# Design review: an antibody Fv against a bacterial nucleotidyltransferase domain

The surface this antibody covers is mostly helical and rich in acidic side chains. The heavy chain sits over a helix bearing an exposed tryptophan, while the light chain reaches across to a second helical stretch. The target is a bacterial nucleotidyltransferase domain-containing protein. Every structure and outcome here is a computational prediction, with no experimental measurement behind it.

Target sequence: MMEKPSDVINEFIWEVKSQLGSHIQQIVLFGSYARNDESEGSDIDILLLVDYSDAEIKEIQYSIYDVAFELEMATGKDISPVIINIEQFRYWKDTLPFYRNIKREGVVLHDTKGV

Starting heavy and light variable domains: VH: EVQLVESGGGLVQPGGSLRLSCAASGFTFDDYNMHWVRKAPGKGLEWVARIFIPSGNTRYADSVKGRFTISADTSKNTAYLQMNSLRAEDTAVYYCSREDEYLSGALDYWGQGTLVTVSS VL: DIQMTQSPSSLSASVGDRVTITCRASQDTRDNFAWYQEKPGKAPKLLIYSASTLYSGVPSRFSGSRSGTDFTLTISSLQPEDFATYYCQQKYGFIITFGQGTKVEIK

Predicted complex (target, then binder):
């Protein structure tokens, strides 16, 4: 079976969209894979921007982490999801260093803007 | 029109093998997860296996892991379930079903089912 | 492990009755929850997805709701064609789990 990072990312995206439905607003690749400077052991860093509150994120996050874990077990590729409320991200993206780095280097993989 | 048609069921002895087919039409086969779900006599529905068609990655219920293999042939729009080392408890109607990306894990289309009977 | 506790296992009801079926999930997945109708000799049919969203073509007398990990299917006024077995379903990670079913019978 294929072991390409893009195949693993695409499966992860599909599963996330399936589980979160309209609540997933944007999916953004960041970190070394977004910069094209990844090594063999690099995490695949994926930001999930959702319309859920922090409390609601706590209710769904472990199902998402399980997808990432099972894909790592099957492929050896470590997927590191970060789930953030989209309005929180928009509010802080020019202020907090972590959010600024994602704004600067992120690659949008899925966008339901316009819905 | 979305259609899923299972075939390949029948009578088989314990320890035997059987391959089920699920012919799909009416949708873009490569965009979906395909699943096998079974219903044994007097029992409820039990999820068996899934394949993510774009990459071919598979997952299995613990009850069938190591004995069953789900696969797909995108040129024929067909999913398969290879069942080896069959046991009496594998007797069931086997359904294939489609998981749509937008339905939160729901299985929106199901075939008519094919009966597998494992008996001496 | 991941478990669905569906109740009741069976019930008897008359045409026109309000029927309520419940499932409790062992894992919290909020909206990754569905309800199916199964009639003898037929494949299951999707009724409700995302916990409370009515699937296309399903009569509006069917509704679903969620409170935490407790899920409810309600048929507001039972019709003759609604005598069937109903299953809840959860997806957690890659795992799909079904409840054991509720048979709705004519009284």
């Amino acid at each position: 079976m294929m072991e390409k990072p893009s195949d693993v990312i695409n499966e992860f995206i599909w599963e996330v969209k399936s589980q979160l439905g309209s609540h997933i607003q944007q999916i953004v690749l960041f970190g070394s894979y977004a910069r094209n400077d990844e090594s063999e052991g690099s995490d695949i860093d994926i930001l999930l921007l959702v319309d859920y509150s922090d409390a609601e994120i706590k209710e769904i996050q472990y199902s998402i982490y399980d997808v990432a874990f099972e894909l790592e077990m099957a492929t050896g590729k470590d997927i590191s999801p970060v789930i953030i409320n989209i309005e929180q991200f928009r509010y802080w993206k020019d202020t907090l260093p972590f959010y600024r780095n994602i704004k600067r280097e992120g690659v949008v993989l899925h966008d339901t803007k316009g819905v | 029109e979305v259609q899923l048609v299972e075939s390949g069921g029948g009578l088989v002895q314990p320890g035997g093998s059987l391959r089920l087919s699920c012919a799909a039409s009416g949708f873009t086969f490569d965009d979906y997860n395909m699943h096998w779900v079974r219903k044994a006599p007097g029992k409820g529905l039990e999820w068996v296996a899934r394949i993510f068609i774009p990459s071919g990655n598979t997952r299995y219920a613990d009850s069938v892991k190591g004995r069953f293999t789900i696969s797909a042939d995108t040129s024929k729009n067909t999913a398969y379930l290879q069942m080896n080392s069959l046991r009496a408890e594998d007797t069931a109607v086997y359904y294939c079903s489609r998981e749509d990306e937008y339905l939160s894990g729901a299985l929106d289309y199901w075939g008519q089912g094919t009966l597998v009977t494992v008996s001496s | 492990d991941i478990q669905m506790t569906q109740s009741p296992s069976s019930l008897s009801a008359s045409v026109g009755d309000r029927v309520t079926i419940t499932c409790r999930a062992s894992q919290d997945t909020r909206d990754n929850f569905a309800w199916y109708q199964e009639k003898p000799g037929k494949a299951p049919k999707l009724l409700i997805y995302s916990a409370s969203t009515l699937y296309s073509g399903v009569p509006s007398r069917f509704s679903g709701s969620r409170s935490g990990t407790d899920f409810t299917l309600t048929i507001s006024s039972l019709q003759p064609e609604d005598f069937a077995t109903y299953y809840c379903q959860q997806k957690y990670g890659f795992i799909i789990t079904f409840g054991q079913g509720t048979k709705v019978e004519i009284k």

Numbering runs sequentially along each chain, without an antibody numbering scheme. Binder residues are labelled heavy or light, and all others belong to the target. Each step is compared with the current lead, initially the starting design.

## The contacts of CDR-H3, CDR-L3 and CDR-H2

Step 1 changes heavy serine 104 to aspartate and light tyrosine 92 to phenylalanine. I'd call the pair a heavy loser for predicted binding. In the lead, heavy Ser104 in CDR-H3 forms a backbone-to-backbone hydrogen bond with Ser18, and light Tyr92 in CDR-L3 rests against Tyr62, Ser63 and Asp66. The variant cannot be placed reliably on the target, so its contacts are unknown. Phenylalanine keeps the ring, which makes the added negative charge near an acidic surface my first suspect, though the lost hydroxyl could also matter.

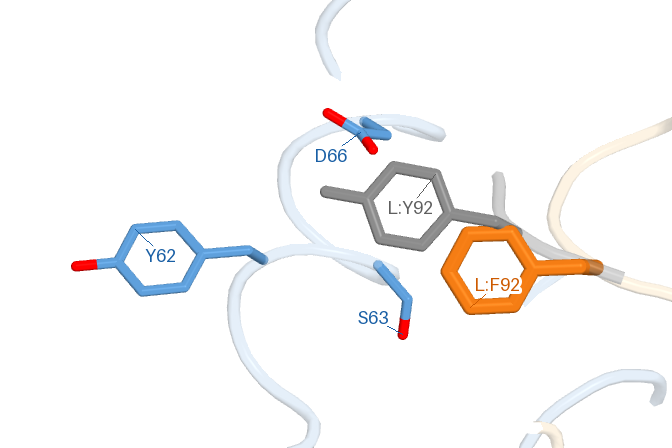
Light tyrosine 92 to phenylalanine beside Tyr62, Ser63 and Asp66, with the old side chain gray, the new one orange and target residues blue. Each close-up shows one of several predicted models, with close polar atoms joined by dashes; the description keeps to bonds found in a majority of the models.

Step 2 tests heavy phenylalanine 52 to leucine with heavy arginine 59 to valine, both in CDR-H2, and the computed call is strongly unfavorable. Heavy Phe52 lies against Asn10, Glu11 and Trp14, whereas heavy Arg59 only grazes Glu11, Glu70, Leu71 and Ala74. Again no dependable pose emerges. Leucine may be a poor substitute for a flat ring beside Trp14, and valine removes a positive charge near the glutamates.

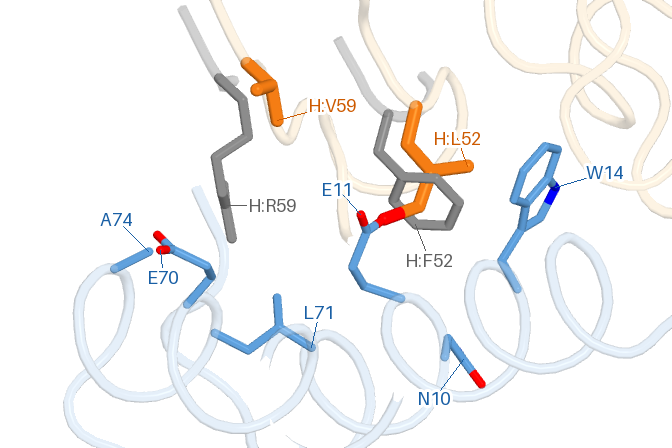
Heavy phenylalanine 52 to leucine and heavy arginine 59 to valine, with Asn10, Glu11, Trp14, Glu70, Leu71 and Ala74.

## Along the Trp14 helix and out to Glu59

Step 3 brings heavy glutamate 101 to leucine and light aspartate 28 to asparagine, giving a stronger predicted hit than the current lead. Heavy Leu101 in CDR-H3 gives up the glutamate's salt bridge to Lys17 and backbone bond to Ser18, but packs against Trp14, Lys17 and Ser18. In CDR-L1, light Asn28 still touches Glu59 without placing a like charge beside it. Light Arg66 loses its salt bridge to Glu59, and light Arg30 its contact with Ile60. Nonpolar packing and reduced repulsion plausibly outweigh these losses, and both changes carry forward.

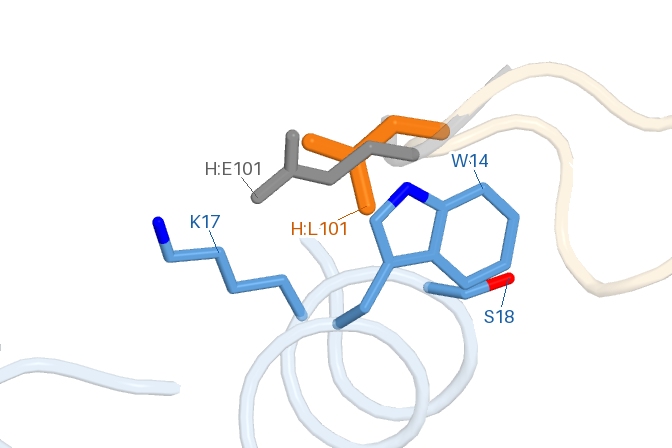
Heavy glutamate 101 to leucine, with Trp14, Lys17 and Ser18.

Step 4 changes heavy phenylalanine 52 to methionine and heavy serine 104 to aspartate, after which predicted binding is sharply reduced. No trustworthy complex shows what becomes of the ring's packing around Trp14 or the backbone bond to Ser18. The result echoes both earlier setbacks, a nonaromatic residue at heavy 52 and an acid at heavy 104, without separating them.

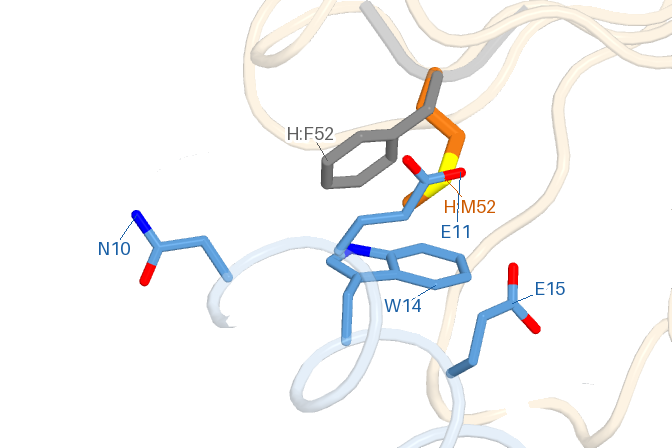
Heavy phenylalanine 52 to methionine, laid onto the earlier design's pose, with Asn10, Glu11, Trp14 and Glu15.

## Around Glu70, Lys17 and Gln19

In step 5, the binder bearing heavy aspartate 31 to methionine and heavy arginine 59 to leucine is predicted to engage the target less tightly than the current lead. Heavy Asp31 in CDR-H1 hydrogen-bonds to Trp14 through its backbone, while methionine only brushes that residue. Heavy Arg59 by now packs on Glu70 and bonds to its backbone, which a leucine side chain cannot do. Heavy Phe52 also loses touch with Asn10, and light Asn32 loses its hydrogen bond to Gln19. Polar contacts seem to be traded for very little packing.

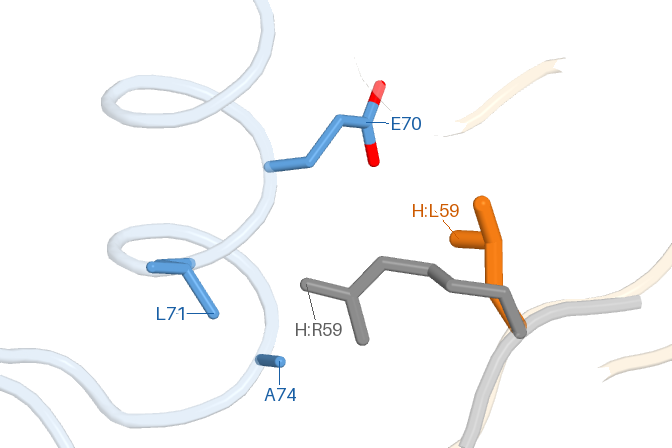
Heavy arginine 59 to leucine, with Glu70, Leu71 and Ala74.

Step 6, heavy tyrosine 102 to glutamate with light asparagine 32 to arginine, appears to compromise computed binding. Light Arg32 looks attractive locally: it trades a hydrogen bond to Gln19 for one to Ser18, keeps the Gln19 packing and forms a salt bridge with Glu15. However, heavy Tyr102 in CDR-H3 covers Lys17 and Gly21, and glutamate there holds no lasting contact. Heavy Ser104 loses its bond to Ser18, and light Arg30 and Tyr92 each exchange some contacts for others. The new salt bridge may not repay the disturbance to CDR-H3.

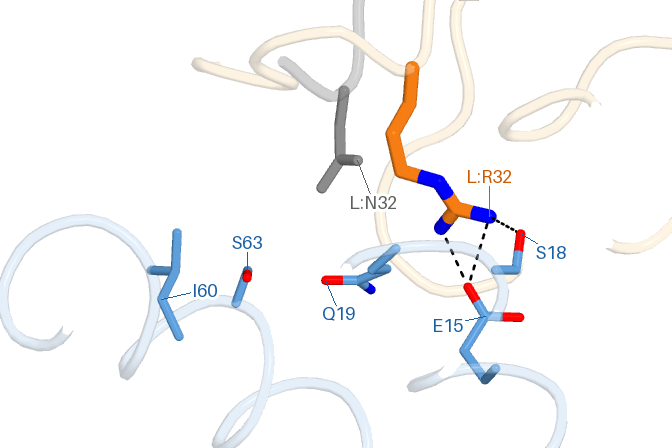
Light asparagine 32 to arginine, with Glu15, Ser18, Gln19, Ile60 and Ser63.

Step 7 changes heavy tyrosine 102 to glycine and light tyrosine 92 to glycine. I'd rate this a large loss for predicted binding. Heavy Gly102 only skims Lys17, Ser18 and Gly21, and light Gly92 lets go of Tyr62, Ser63 and Asp66. Light Arg30 regains Ile60, but that is probably little compensation for removing both rings and making their loops more flexible.

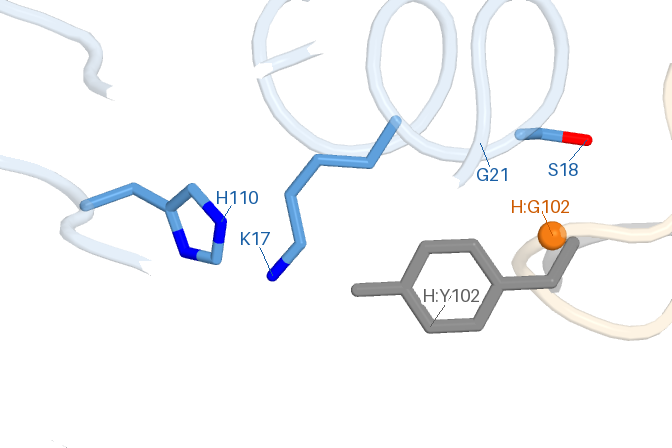
Heavy tyrosine 102 to glycine, with Lys17, Ser18, Gly21 and His110.

## The cluster around Trp14 and Glu15

Step 8 pairs heavy asparagine 33 to phenylalanine with heavy leucine 101 to glutamate, and the predicted verdict is strongly unfavorable. Heavy Asn33 in CDR-H1 packs on Trp14 and hydrogen-bonds to Glu15, while heavy Leu101 lies along the same helix. The variant has no convincing pose. Since the starting design docks with glutamate at heavy 101, I suspect the phenylalanine more, as it adds bulk and cannot donate that hydrogen bond.

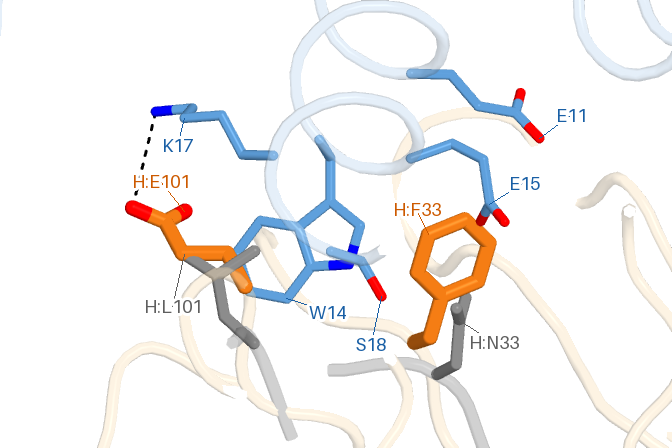
Heavy leucine 101 to glutamate and heavy asparagine 33 to phenylalanine, with Glu11, Trp14, Glu15, Lys17 and Ser18.

Step 9, with heavy asparagine 33 to aspartate and heavy tyrosine 102 to aspartate, yields a far weaker predicted hit. Heavy Asp33 keeps the Trp14 packing and even hydrogen-bonds to it, but the bond to Glu15 becomes a close approach of like charges. Heavy Asp102 drops the contact with Lys17 and Gly21. Light Arg30 gains Ile60 and light Asp31 bonds to target Tyr52, evidently too little to compensate. With step 8, this suggests that heavy 33 suits a small, neutral hydrogen-bond donor.

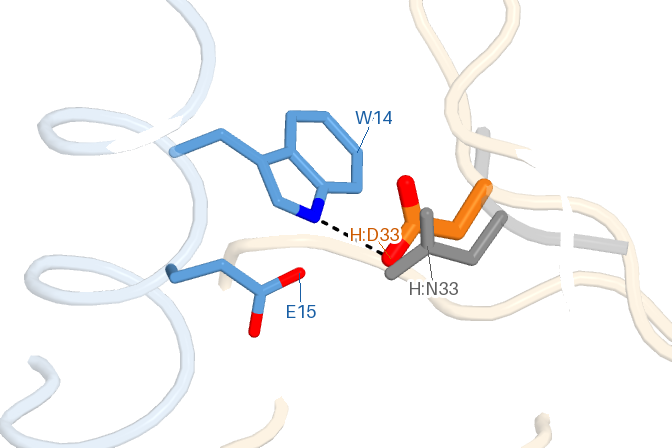
Heavy asparagine 33 to aspartate, with Trp14 and Glu15.

Following heavy phenylalanine 52 to tyrosine and heavy leucine 101 to valine in step 10, predicted binding is enhanced. Heavy Tyr52 keeps a ring against Glu11 and Trp14 and adds a hydrogen bond to the Asn10 backbone. Heavy Val101 covers the same residues as leucine with a smaller side chain. The backbone bond to Ser18 passes from heavy Ser104 to heavy Gly105, light Arg30 gains a hydrogen bond to target Tyr52, and light Asn32 loses its bond to Gln19. Either change could supply the gain, and both join the current lead.

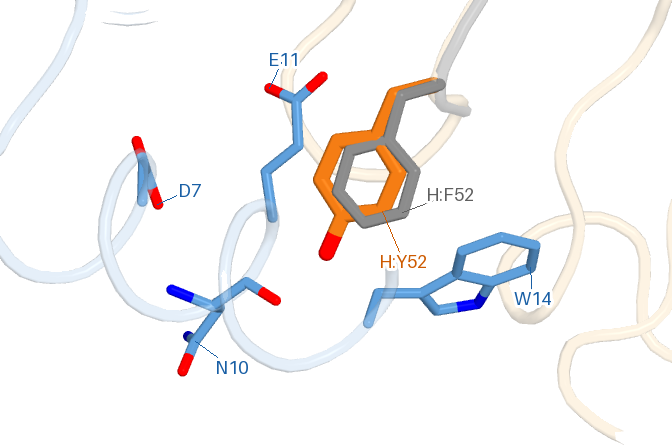
Heavy phenylalanine 52 to tyrosine, with Asp7, Asn10, Glu11 and Trp14.

In step 11, the binder carrying heavy tyrosine 52 to tryptophan and heavy glycine 105 to aspartate is expected to hold the target far less tightly. Its placement is too uncertain to read contacts from. Tryptophan may be too large for the tyrosine's site beside Glu11 and Trp14. Alternatively, aspartate may crowd or distort CDR-H3 where the glycine backbone bonds to Ser18, while adding negative charge.

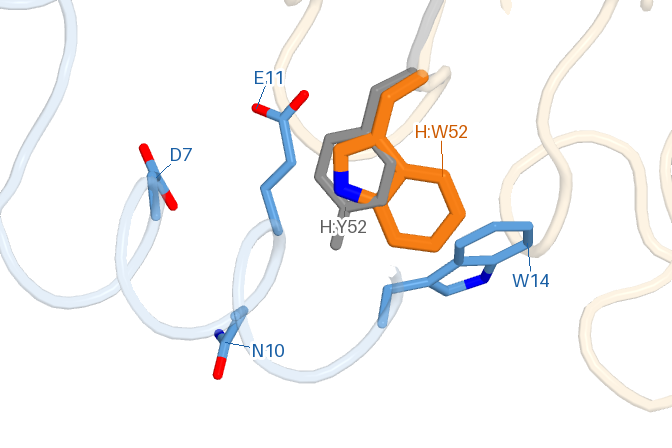
Heavy tyrosine 52 to tryptophan, laid onto the earlier design's pose, with Asp7, Asn10, Glu11 and Trp14.

## The acidic patches at Glu11 and Asp66

Step 12, heavy arginine 50 to serine with heavy asparagine 57 to aspartate, appears to compromise predicted binding severely. In the lead's CDR-H2, heavy Arg50 forms salt bridges with Glu11 and Glu15, and heavy Asn57 packs on and hydrogen-bonds to Glu11. No reliable pose remains. The likely cause is electrostatic, since the pair removes the glutamates' positive partner and sets another acid beside them.

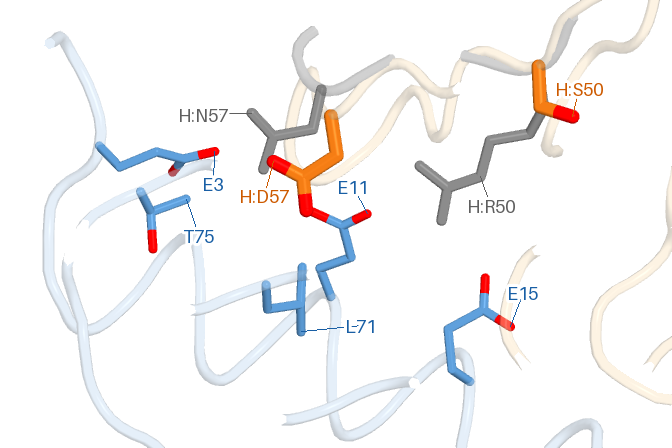
Heavy asparagine 57 to aspartate and heavy arginine 50 to serine, laid onto the earlier design's pose, with Glu3, Glu11, Glu15, Leu71 and Thr75.

Step 13 changes heavy arginine 59 to leucine and light glycine 93 to glutamine. I'd call it a loser for predicted binding by a wide margin. Heavy Leu59 abandons Glu70. Light Gln93 in CDR-L3 packs on and hydrogen-bonds to Asp66, but the glycine's backbone bonds to Gln19 and Ser63 disappear. Heavy Tyr52 gains a bond to the Glu11 backbone, while light Asn28 leaves Glu59 and light Arg30 trades packing on target Tyr52 and Glu56 for Ile60. This suggests that a side chain at light 93 shifts the light chain's seating.

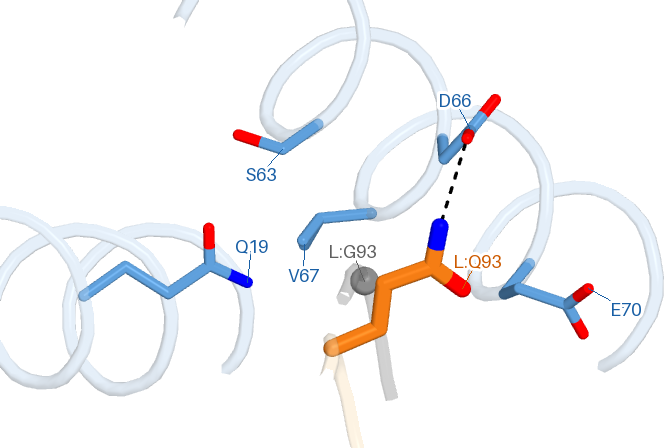
Light glycine 93 to glutamine, with Gln19, Ser63, Asp66, Val67 and Glu70.

Step 14 evaluates heavy tyrosine 32 to isoleucine with heavy asparagine 57 to serine, and the computed call is favorable. Heavy 32 in CDR-H1 only grazes Trp14, before and after. Heavy Ser57 keeps the hydrogen bond to Glu11 with less packing, and heavy Arg59 stops packing on Glu70. These contacts do not explain the gain. Both changes are kept.

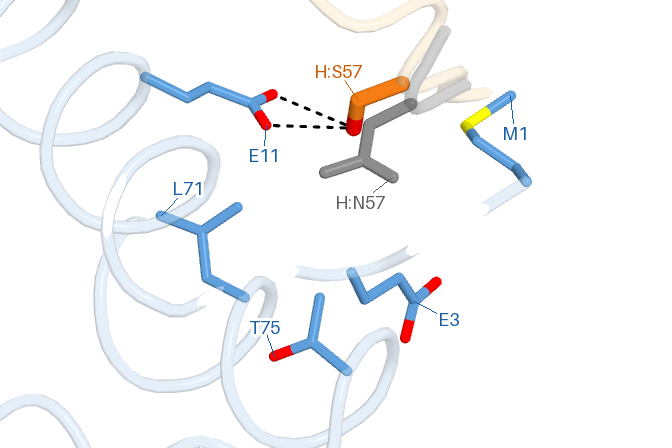
Heavy asparagine 57 to serine, with Met1, Glu3, Glu11, Leu71 and Thr75.

## The whole interface

The step 14 design is the best overall, with a confidently modelled interface and far better predicted binding than the start. It carries heavy Ile32, Tyr52, Ser57 and Val101, plus light Asn28.

Final sequences: VH: EVQLVESGGGLVQPGGSLRLSCAASGFTFDDINMHWVRKAPGKGLEWVARIYIPSGSTRYADSVKGRFTISADTSKNTAYLQMNSLRAEDTAVYYCSREDVYLSGALDYWGQGTLVTVSS VL: DIQMTQSPSSLSASVGDRVTITCRASQNTRDNFAWYQEKPGKAPKLLIYSASTLYSGVPSRFSGSRSGTDFTLTISSLQPEDFATYYCQQKYGFIITFGQGTKVEIK

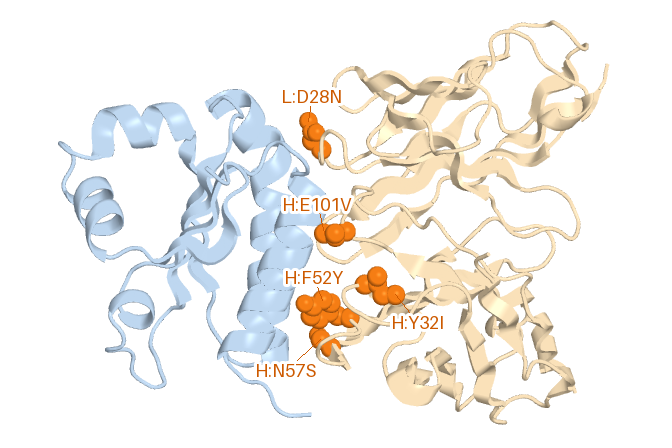
The final complex, with the target pale blue, the binder pale orange and side chains that differ from the start as orange spheres.

## What this target wants

Every change is tested in a pair, so preferences at single positions remain inferences. Around Trp14, the predictions favor tyrosine at heavy 52, a compact nonpolar residue at heavy 101 and asparagine at heavy 33, with the tyrosine at heavy 102 retained. The heavy Tyr52 bond to Asn10 is absent from the final model, so its ring packing is the steadier feature.

The acidic residues are best met by positive or neutral polar partners: heavy Arg50 at Glu11 and Glu15, heavy Ser57 at Glu11, and light Asn28 at Glu59. Light Arg30 pairs with Glu56 and Glu59, light Lys91 pairs with Glu15, and light Phe94 lies against Val67, Glu70 and Leu71, although these three are never varied. The predictions also favor keeping light Tyr92, along with the glycines at light 93 and heavy 105, whose backbones bond to the target.

They disfavor designs that add acids at heavy 33, 57, 102, 104 or 105, strip away contacting rings, put bulky side chains at heavy 33 or light 93, or make heavy 59 nonpolar. A new hydrogen bond or salt bridge is no guarantee of a predicted gain when established contacts are lost alongside it.